User: The target is a Bifidobacterium type I restriction enzyme R protein N-terminal domain-containing protein: MSNTGFKVRFDENGDIVDILGGGCLKSTPEEKVRQRFIETLINEYHYPANTIRREVPIQHGSKELRDKDGNPVRADIVVYASKAACLNRDQGKINFVVECKQVRRRAGRRGENHP

The starting antibody Fv is: VH: EVQLVQSGAEVKKPGASVKVSCKASGYNFTKSYLYWVRQAPGQGLEWIGEIYPGRGTTNFNEKFKSRATLTVDTSTSTAYLELSSLRSEDTAVYYCARGSRFTYWGQGTLVTVSS VL: DIQMTQSPSSLSASVGDRVTITCKASQNVLLQLAWFQQKPGKAPKGLIYSAKKLASGVPSRFSGSGSGTDFTLTISSLQPEDFATYYCQQTIVIVITFGQGTKVEIK

Here is the predicted structure of the unmutated complex.
């Protein structure tokens, strides 16, 4: 890990510090994979951090897409085409979407990309 | 109650080494990063490095990397900073701190390097 | 390394004054910016984390603002116990760095 690269950190309670928002998130396996992938997007793929959002609700037509339980369907990671598109959550200007697979029962496996 | 209790003040000659201890209590020692920071008299705060006691993983400020060693003894929940080849500019108060928000600090250890 | 530059290096103020201290990062640190208070002979104490979030037990007269490279700590009405040195800190990258400090003195 480079001394100049962004680094996922854990707070005093063991919660994960969101690289993007700086707030505390529960340190679930899913969130660990998501944060490591955001770290990779920034450090290795050089996407500007201000073009990336996590857990973005997906629109279908004029309404939020929802699953069978009525919960919003969320993209794990969205990379927008620009800072402005990211700020406005402009779904028409998404560069790509990543869906992260949880690495729960396969120790040592890295998180996976799901464009 | 989280506590970080550091070893007492040290007086050293140039070229010697010093080893400062930080005994932790009140939390799971192996599950939280521990940080080392120093402050020369009348000066600001300078990060030395970090250690994750559960794995022994370390990262250092490049300035100190060749002279600083961070270790832990998990059986006593104690962390150690060893700084070798001491110079007069190494005179400082040395602190240990816990967690990514640096919420918990030891009381500090004054190390004086003089001829 | 990310250089953190505070302004001013020192200031004199009276009880009741509104005080602002700025911190500029040499590169984007997003929201991973903290503010610390330190009194002589004591370890630093966290005031603000994540640029804007008030640490537990810290009076509401302290506030933080900014994102990216430009950040501000504000004390809305300075109290006698607020005369101290203040430091900003980034934790976005491996090598953690602090600003050089701002000493707030009684006028």
């Amino acid at each position: 890990m480079s001394n100049t690269g962004f680094k996922v950190r854990f707070d005093e309670n063991g919660d994960i510090v969101d690289i993007l928002g700086g707030g505390c998130l529960k340190s679930t396996p899913e969130e660990k994979v998501r944060q490591r992938f955001i770290e990779t997007l920034i450090n290795e793929y050089h996407y500007p951090a201000n073009t990336i959002r996590r857990e973005v609700p997906i629109q279908h037509g004029s309404k939020e897409l929802r699953d069978k339980d009525g919960n919003p369907v969320r993209a794990d990671i969205v990379v927008y085409a620009s800072k402005a598109a990211c700020l406005n959550r402009d779904q028409g200007k998404i560069n790509f979407v990543v869906e992260c697979k949880q690495v729960r029962r396969r120790a040592g496996r890295r998180g996976e990309n799901h464009p | 109650e989280v506590q970080l209790v550091q070893s007492g003040a040290e007086v050293k000659k140039p070229g010697a080494s010093v080893k400062v201890s930080c005994k932790a209590s009140g939390y799971n020692f192996t599950k939280s990063y521990l940080y080392w920071v120093r402050q020369a008299p009348g000066q600001g705060l300078e990060w030395i490095g970090e250690i994750y006691p559960g794995r022994g993983t370390t990262n250092f400020n490049e300035k100190f990397k060749s002279r600083a060693t961070l270790t832990v003894d998990t059986s006593t929940s104690t962390a150690y900073l060893e700084l070798s080849s001491l110079r007069s500019e190494d005179t400082a108060v040395y602190y240990c701190a816990r967690g990514s928000r640096f919420t918990y600090w030891g009381q500090g250890t004054l190390v004086t390097v003089s001829s | 390394d990310i250089q953190m530059t505070q302004s001013p290096s020192s200031l004199s103020a009276s009880v009741g004054d509104r005080v602002t201290i700025t911190c500029k990062a040499s590169q984007n640190v997003l929201l991973q910016l903290a503010w610390f208070q330190q009194k002589p002979g004591k370890a630093p104490k966290g005031l603000i984390y994540s640029a804007k979030k008030l640490a537990s037990g810290v009076p509401s007269r302290f506030s933080g603002s900014g994102s990216g490279t430009d950040f501000t700590l504000t004390i809305s009405s300075l109290q006698p116990e607020d005369f101290a040195t203040y430091y900003c800190q980034q934790t976005i990258v491996i090598v953690i760095t602090f600003g050089q400090g701002t000493k707030v003195e009684i006028k």

How does it sit?

Expert: All structures and binding effects here are computed, not measured. Numbering is sequential along each chain, and residues not marked heavy or light are the target's.

Heavy CDR-H3 cradles target E12 with side-chain and backbone hydrogen bonds. Light CDR-L3 runs along N3 to R9, heavy E50 forms salt bridges with K7 and R9, and light L30 rests against hydrophobic F6, I19, L20 and A49. This design is our first template, and any better candidate replaces it.

User: Heavy G99 grazes E12. How would G99Y change the interaction?

Expert: It is predicted to weaken it greatly. No reliable placement emerges, perhaps because the loop needs glycine's small size or flexibility.

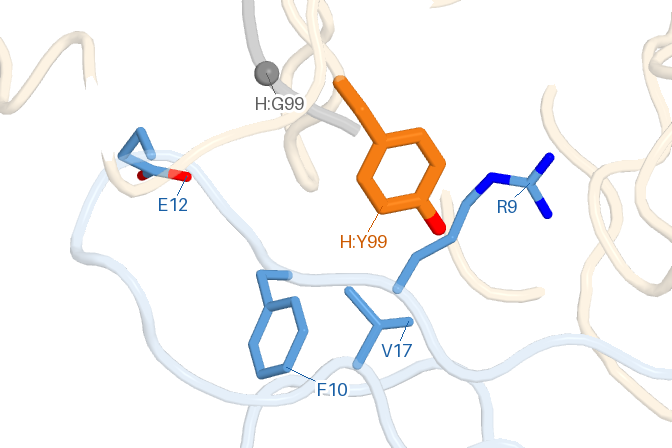
Heavy G99Y near target R9, F10, E12 and V17, with the old side chain gray, the new orange and target residues blue. Dashes in these pictures mark polar contacts in a single prediction; the text follows the consensus of the predictions, so the two can differ.

User: Heavy T57 has no lasting contact, and light Q32 brushes V17, D18, I19 and G22. Is binding lower or higher after heavy T57N with light Q32I?

Expert: Higher, by prediction, so this becomes the template. Contacts at both positions are unchanged and don't explain the gain.

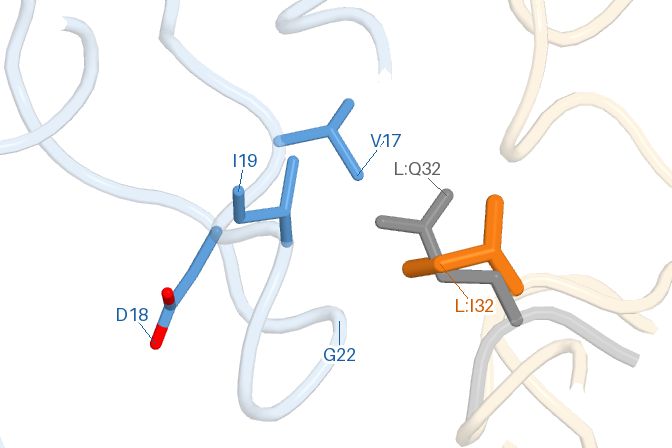
Light Q32I near target V17, D18, I19 and G22.

User: Heavy Y52 makes no consistent contact, while light V95 rests on N3. Does heavy Y52F with light V95P weaken or strengthen the association?

Expert: It greatly weakens the modelled association, leaving no dependable structure. Proline may distort CDR-L3, or the tyrosine hydroxyl may matter.

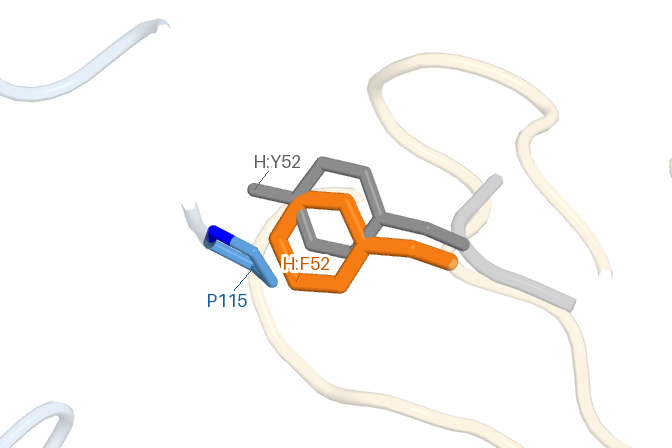
Heavy Y52F, laid onto the earlier design's pose, with target P115.

User: The backbone of heavy F102 hydrogen-bonds to E12. Is F102L predicted to bind more strongly?

Expert: No, it is predicted to bind far more weakly. That bond disappears, as do the backbone bonds from heavy R101 and T103 to E12. The ring probably supports the loop's shape.

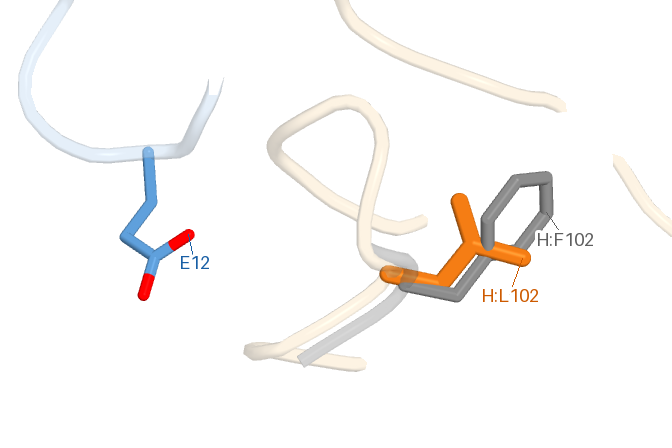
Heavy F102L with target E12.

User: Heavy R98 lies against E12 and hydrogen-bonds to its backbone. Does R98K improve binding?

Expert: No, it is a predicted regression. Lysine keeps the hydrogen bond but not the packing, and heavy R101, F102 and T103 lose their backbone bonds to E12. Positive charge alone seems insufficient to organize this loop.

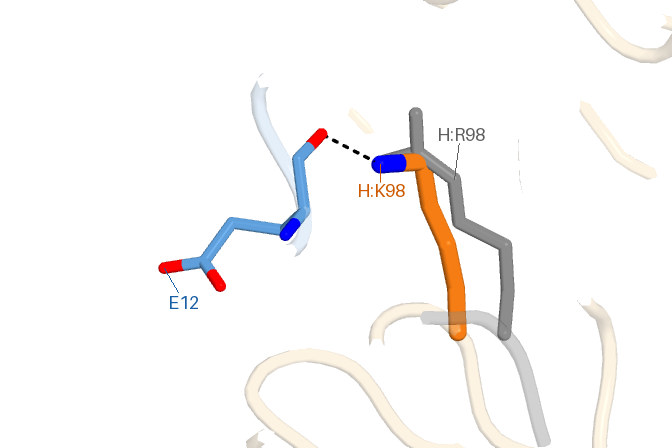
Heavy R98K with target E12.

User: Returning to heavy G99, at the edge of E12, how would G99N change the interaction?

Expert: It would weaken it sharply in the prediction, with no trustworthy placement. Even this modest side chain may crowd or strain the turn.

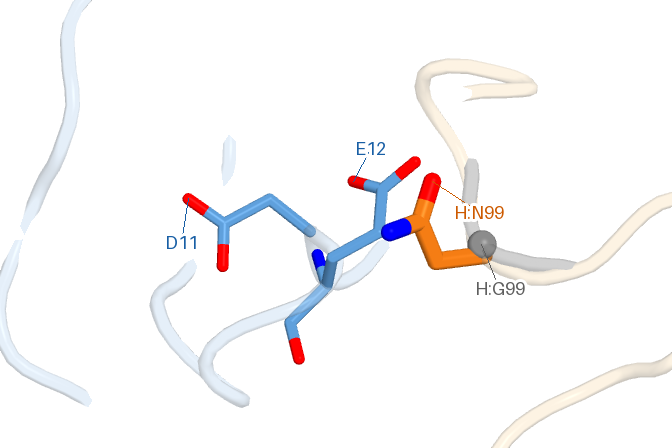
Heavy G99N, laid onto the earlier design's pose, with target D11 and E12.

User: Heavy T103 packs against E12 and bonds to it through backbone and side chain. Is binding lower or higher after T103L?

Expert: Predicted binding is far lower, and the complex's arrangement is uncertain. Leucine is bulkier and lacks a hydroxyl, which likely suits the buried carboxylate poorly.

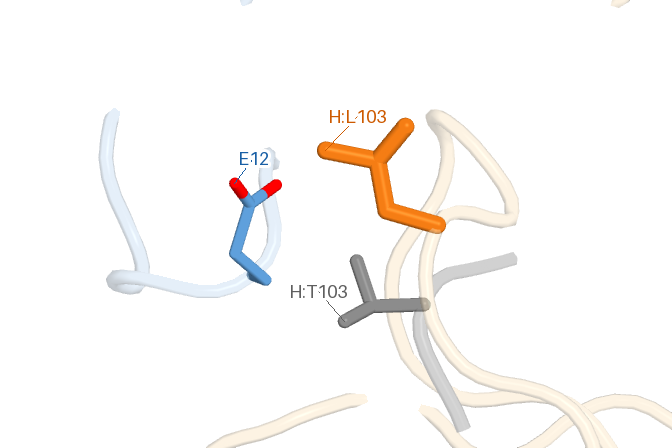
Heavy T103L with target E12.

User: Heavy Y35 skims R9, and light I32 skims V17, D18, I19 and G22. Does heavy Y35D with light I32A weaken or strengthen the association?

Expert: It weakens the computed association severely, with no settled placement. Both substitutions remove bulk that may support the loops, but their effects can't be separated.

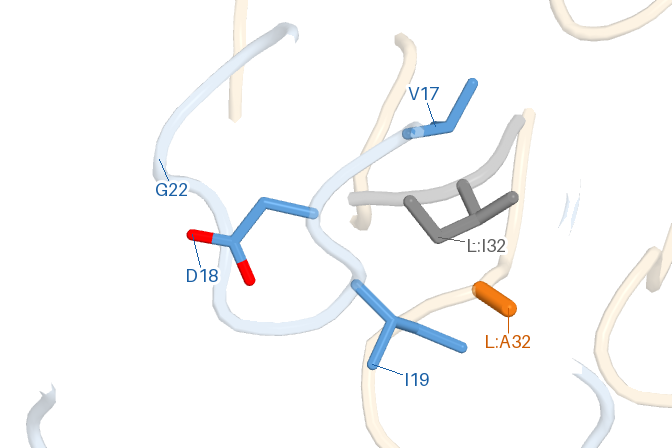
Light I32A near target V17, D18, I19 and G22.

User: In the template, heavy Y33 only brushes K7. Is Y33D predicted to bind more strongly?

Expert: Yes, predicted binding is stronger, and the substitution is carried forward. Heavy D33 hydrogen-bonds to H114, and heavy S100 gains bonds to the backbone of F10 and D11. A short carboxylate plausibly suits the histidine while letting CDR-H3 settle closer.

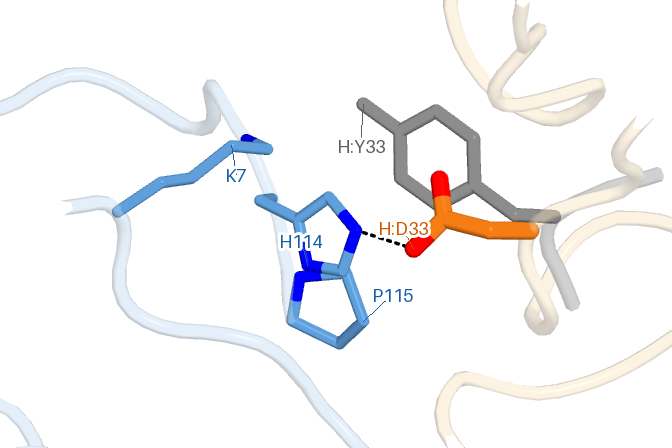
Heavy Y33D near target K7, H114 and P115.

User: Heavy F102 bonds to E12 through its backbone, while light I92 touches F6 and pairs backbones with K7. Does heavy F102I with light I92L improve binding?

Expert: No, it is a large predicted regression. Light L92 keeps those contacts, but heavy I102 loses E12 and the antibody shifts. The resemblance to heavy F102L suggests the missing ring is responsible, without proving it.

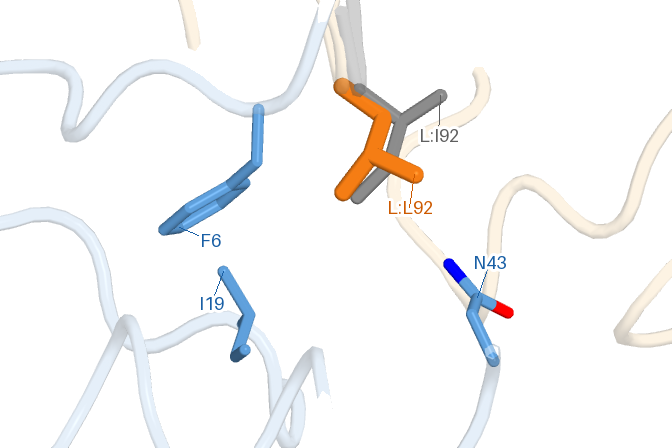
Light I92L near target F6, I19 and N43, with the old binder laid onto the new pose.

User: Light L31 rests on G21. Light V93 covers T4, G5 and F6, and its backbone bonds to R9. How would light L31N with V93G change the interaction?

Expert: It is expected to strengthen it, making this the template. Light N31 has no persistent contact, and light G93 keeps only the R9 bond. However, light I32 now packs against V17 and G21, and heavy Y35 trades a hydrogen bond to R9 for packing. The loops may seat better, though neither substitution can be credited alone.

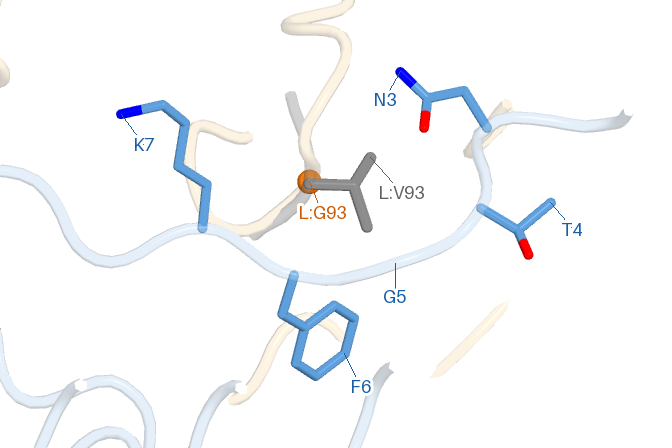
Light V93G near target N3, T4, G5, F6 and K7.

User: Light I94 lies against G5 and F6, with backbone bonds to G5 and R9. Is binding lower or higher after I94N?

Expert: Neither; predicted binding is essentially the same, so the template stays. The backbone bonds survive, and new contacts between light N31 and G21 may offset the lost packing.

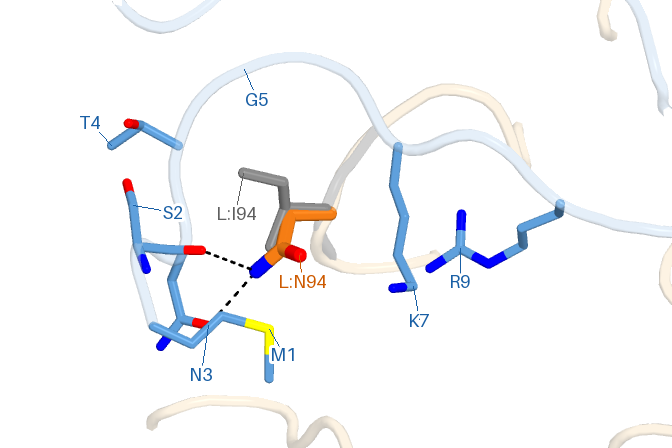
Light I94N near target N3, T4, G5, K7 and R9.

User: Heavy R101 holds E12 by a salt bridge and a backbone bond, and light I96 leans on R9. Does heavy R101T with light I96N weaken or strengthen the association?

Expert: It weakens the predicted association greatly. Heavy T101 hydrogen-bonds to E12 and light N96 to R9, while heavy D33 and Y52 lose H114. Neutral hydrogen bonds may be poor replacements for the charge pairing and packing.

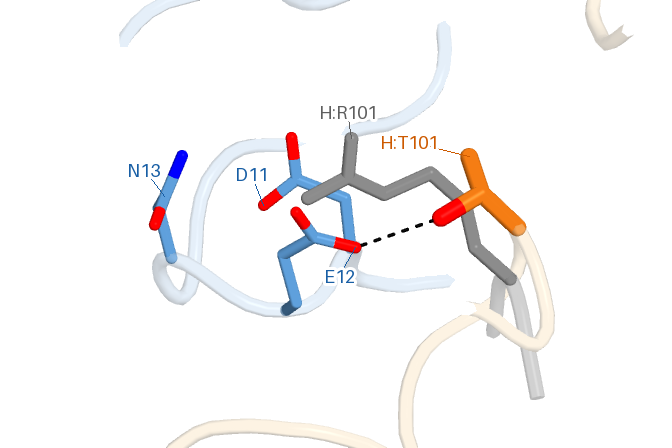
Heavy R101T near target D11, E12 and N13.

User: Heavy N59 touches K7. Light I92 sits against F6 and I19 and pairs backbones with K7. Is heavy N59E with light I92Y predicted to bind more strongly?

Expert: No, modelled binding is far weaker. Heavy E59 still touches K7, but the antibody shifts, and light Y92 lies on I19 and A49, losing F6 and the backbone pairing. The ring may be too large, although its effect isn't isolated.

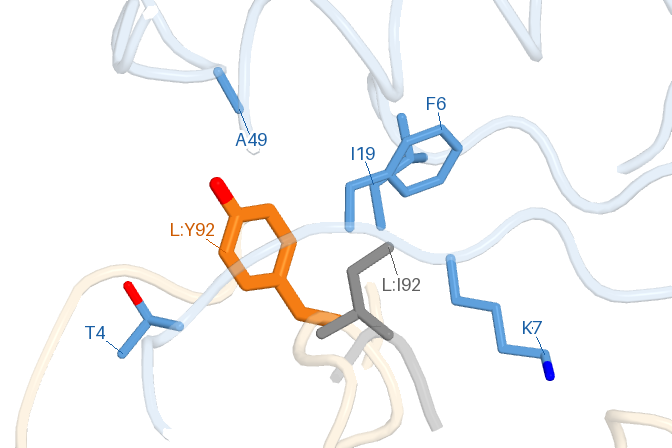
Light I92Y near target F6, K7, I19 and A49.

User: Heavy G99 grazes F10 and E12, and heavy S100 bonds to the backbone of F10 and D11. Does heavy G99Y with S100H improve binding?

Expert: No, it is a large computed regression. Heavy Y99 bonds to and packs against R9, while heavy H100 meets V17 and gives up serine's bonds. Heavy T103 loses its backbone bond to E12, suggesting that the added bulk displaces the loop.

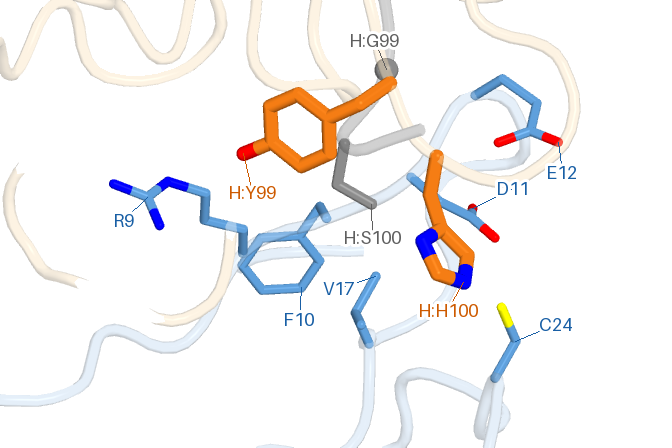
Heavy G99Y and S100H near target R9, F10, D11, E12 and V17, with the old binder laid onto the new pose.

User: Heavy S100 holds F10 and D11, and the backbone of light G93 bonds to R9. How would heavy S100N with light G93L change the interaction?

Expert: It is predicted to weaken it. Light L93 keeps R9 and adds F6. Heavy N100 retains backbone pairing with F10 and reaches V17, but serine's side-chain bonds go, as do the heavy D33 and Y52 contacts with H114. Those losses probably outweigh the added packing.

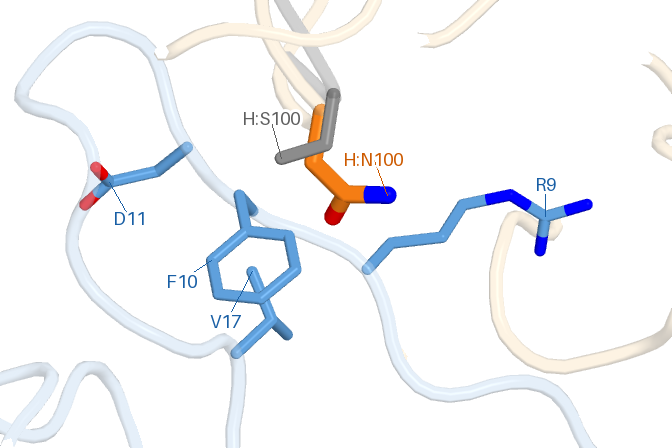
Heavy S100N near target R9, F10, D11 and V17.

User: With heavy S100 making those same bonds to F10 and D11, is binding lower or higher after S100R alone?

Expert: Far lower, by prediction. Arginine lies against V17 without those bonds, and heavy R101 loses its hold on E12. A long side chain apparently cannot fit where the small hydroxyl does.

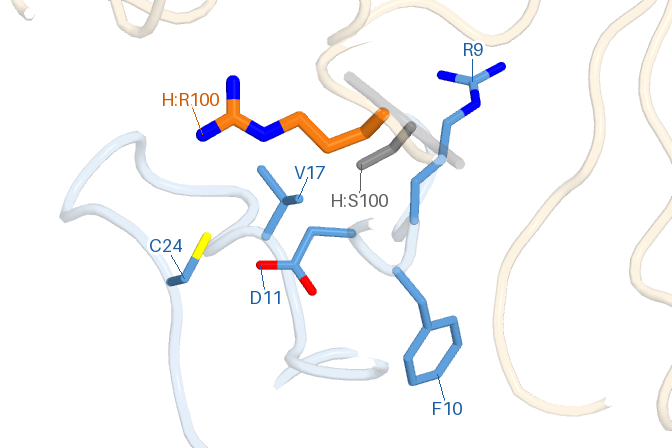
Heavy S100R near target R9, F10, D11, V17 and C24.

User: Which design comes out best?

Expert: The one carrying heavy Y33D and T57N with light L31N, Q32I and V93G. It is predicted to bind far better than the start, with a confidently modelled interface: VH: EVQLVQSGAEVKKPGASVKVSCKASGYNFTKSDLYWVRQAPGQGLEWIGEIYPGRGNTNFNEKFKSRATLTVDTSTSTAYLELSSLRSEDTAVYYCARGSRFTYWGQGTLVTVSS VL: DIQMTQSPSSLSASVGDRVTITCKASQNVLNILAWFQQKPGKAPKGLIYSAKKLASGVPSRFSGSGSGTDFTLTISSLQPEDFATYYCQQTIGIVITFGQGTKVEIK

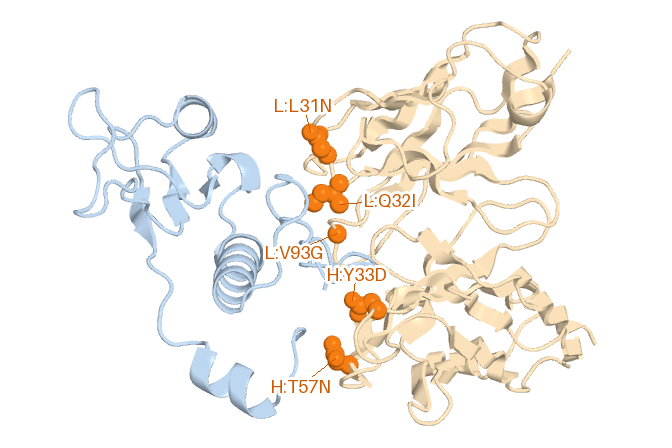
The final complex, with the target pale blue, the binder pale orange and side chains that differ from the start as orange spheres.

User: What does this target want from a binder?

Expert: The predictions favor a CDR-H3 fitted closely around target F10 to E12. On the heavy chain, that means arginine at 98, glycine at 99, a small hydroxyl at 100, a positive charge at 101, an aromatic ring at 102 and threonine at 103, though 101 changes only in a pair. They also favor heavy D33 facing H114, and the best design keeps heavy Y35 and E50 against R9.

On the light chain, they favor aliphatic residues at 30, 32 and 92 against the patch around F6, V17, I19 and L20, with light I96 on R9 and CDR-L3 backbone bonds to G5, K7 and R9. Light G93 fits this arrangement, and light 94 tolerates asparagine. Most light-chain preferences rest on contacts or paired substitutions, so they are less certain.

The predictions argue against bulk at heavy 99 or 100, and probably a large ring at light 92. They also disfavor seemingly conservative swaps at heavy 98 and 102, whose side chains appear to hold the backbone in place around E12.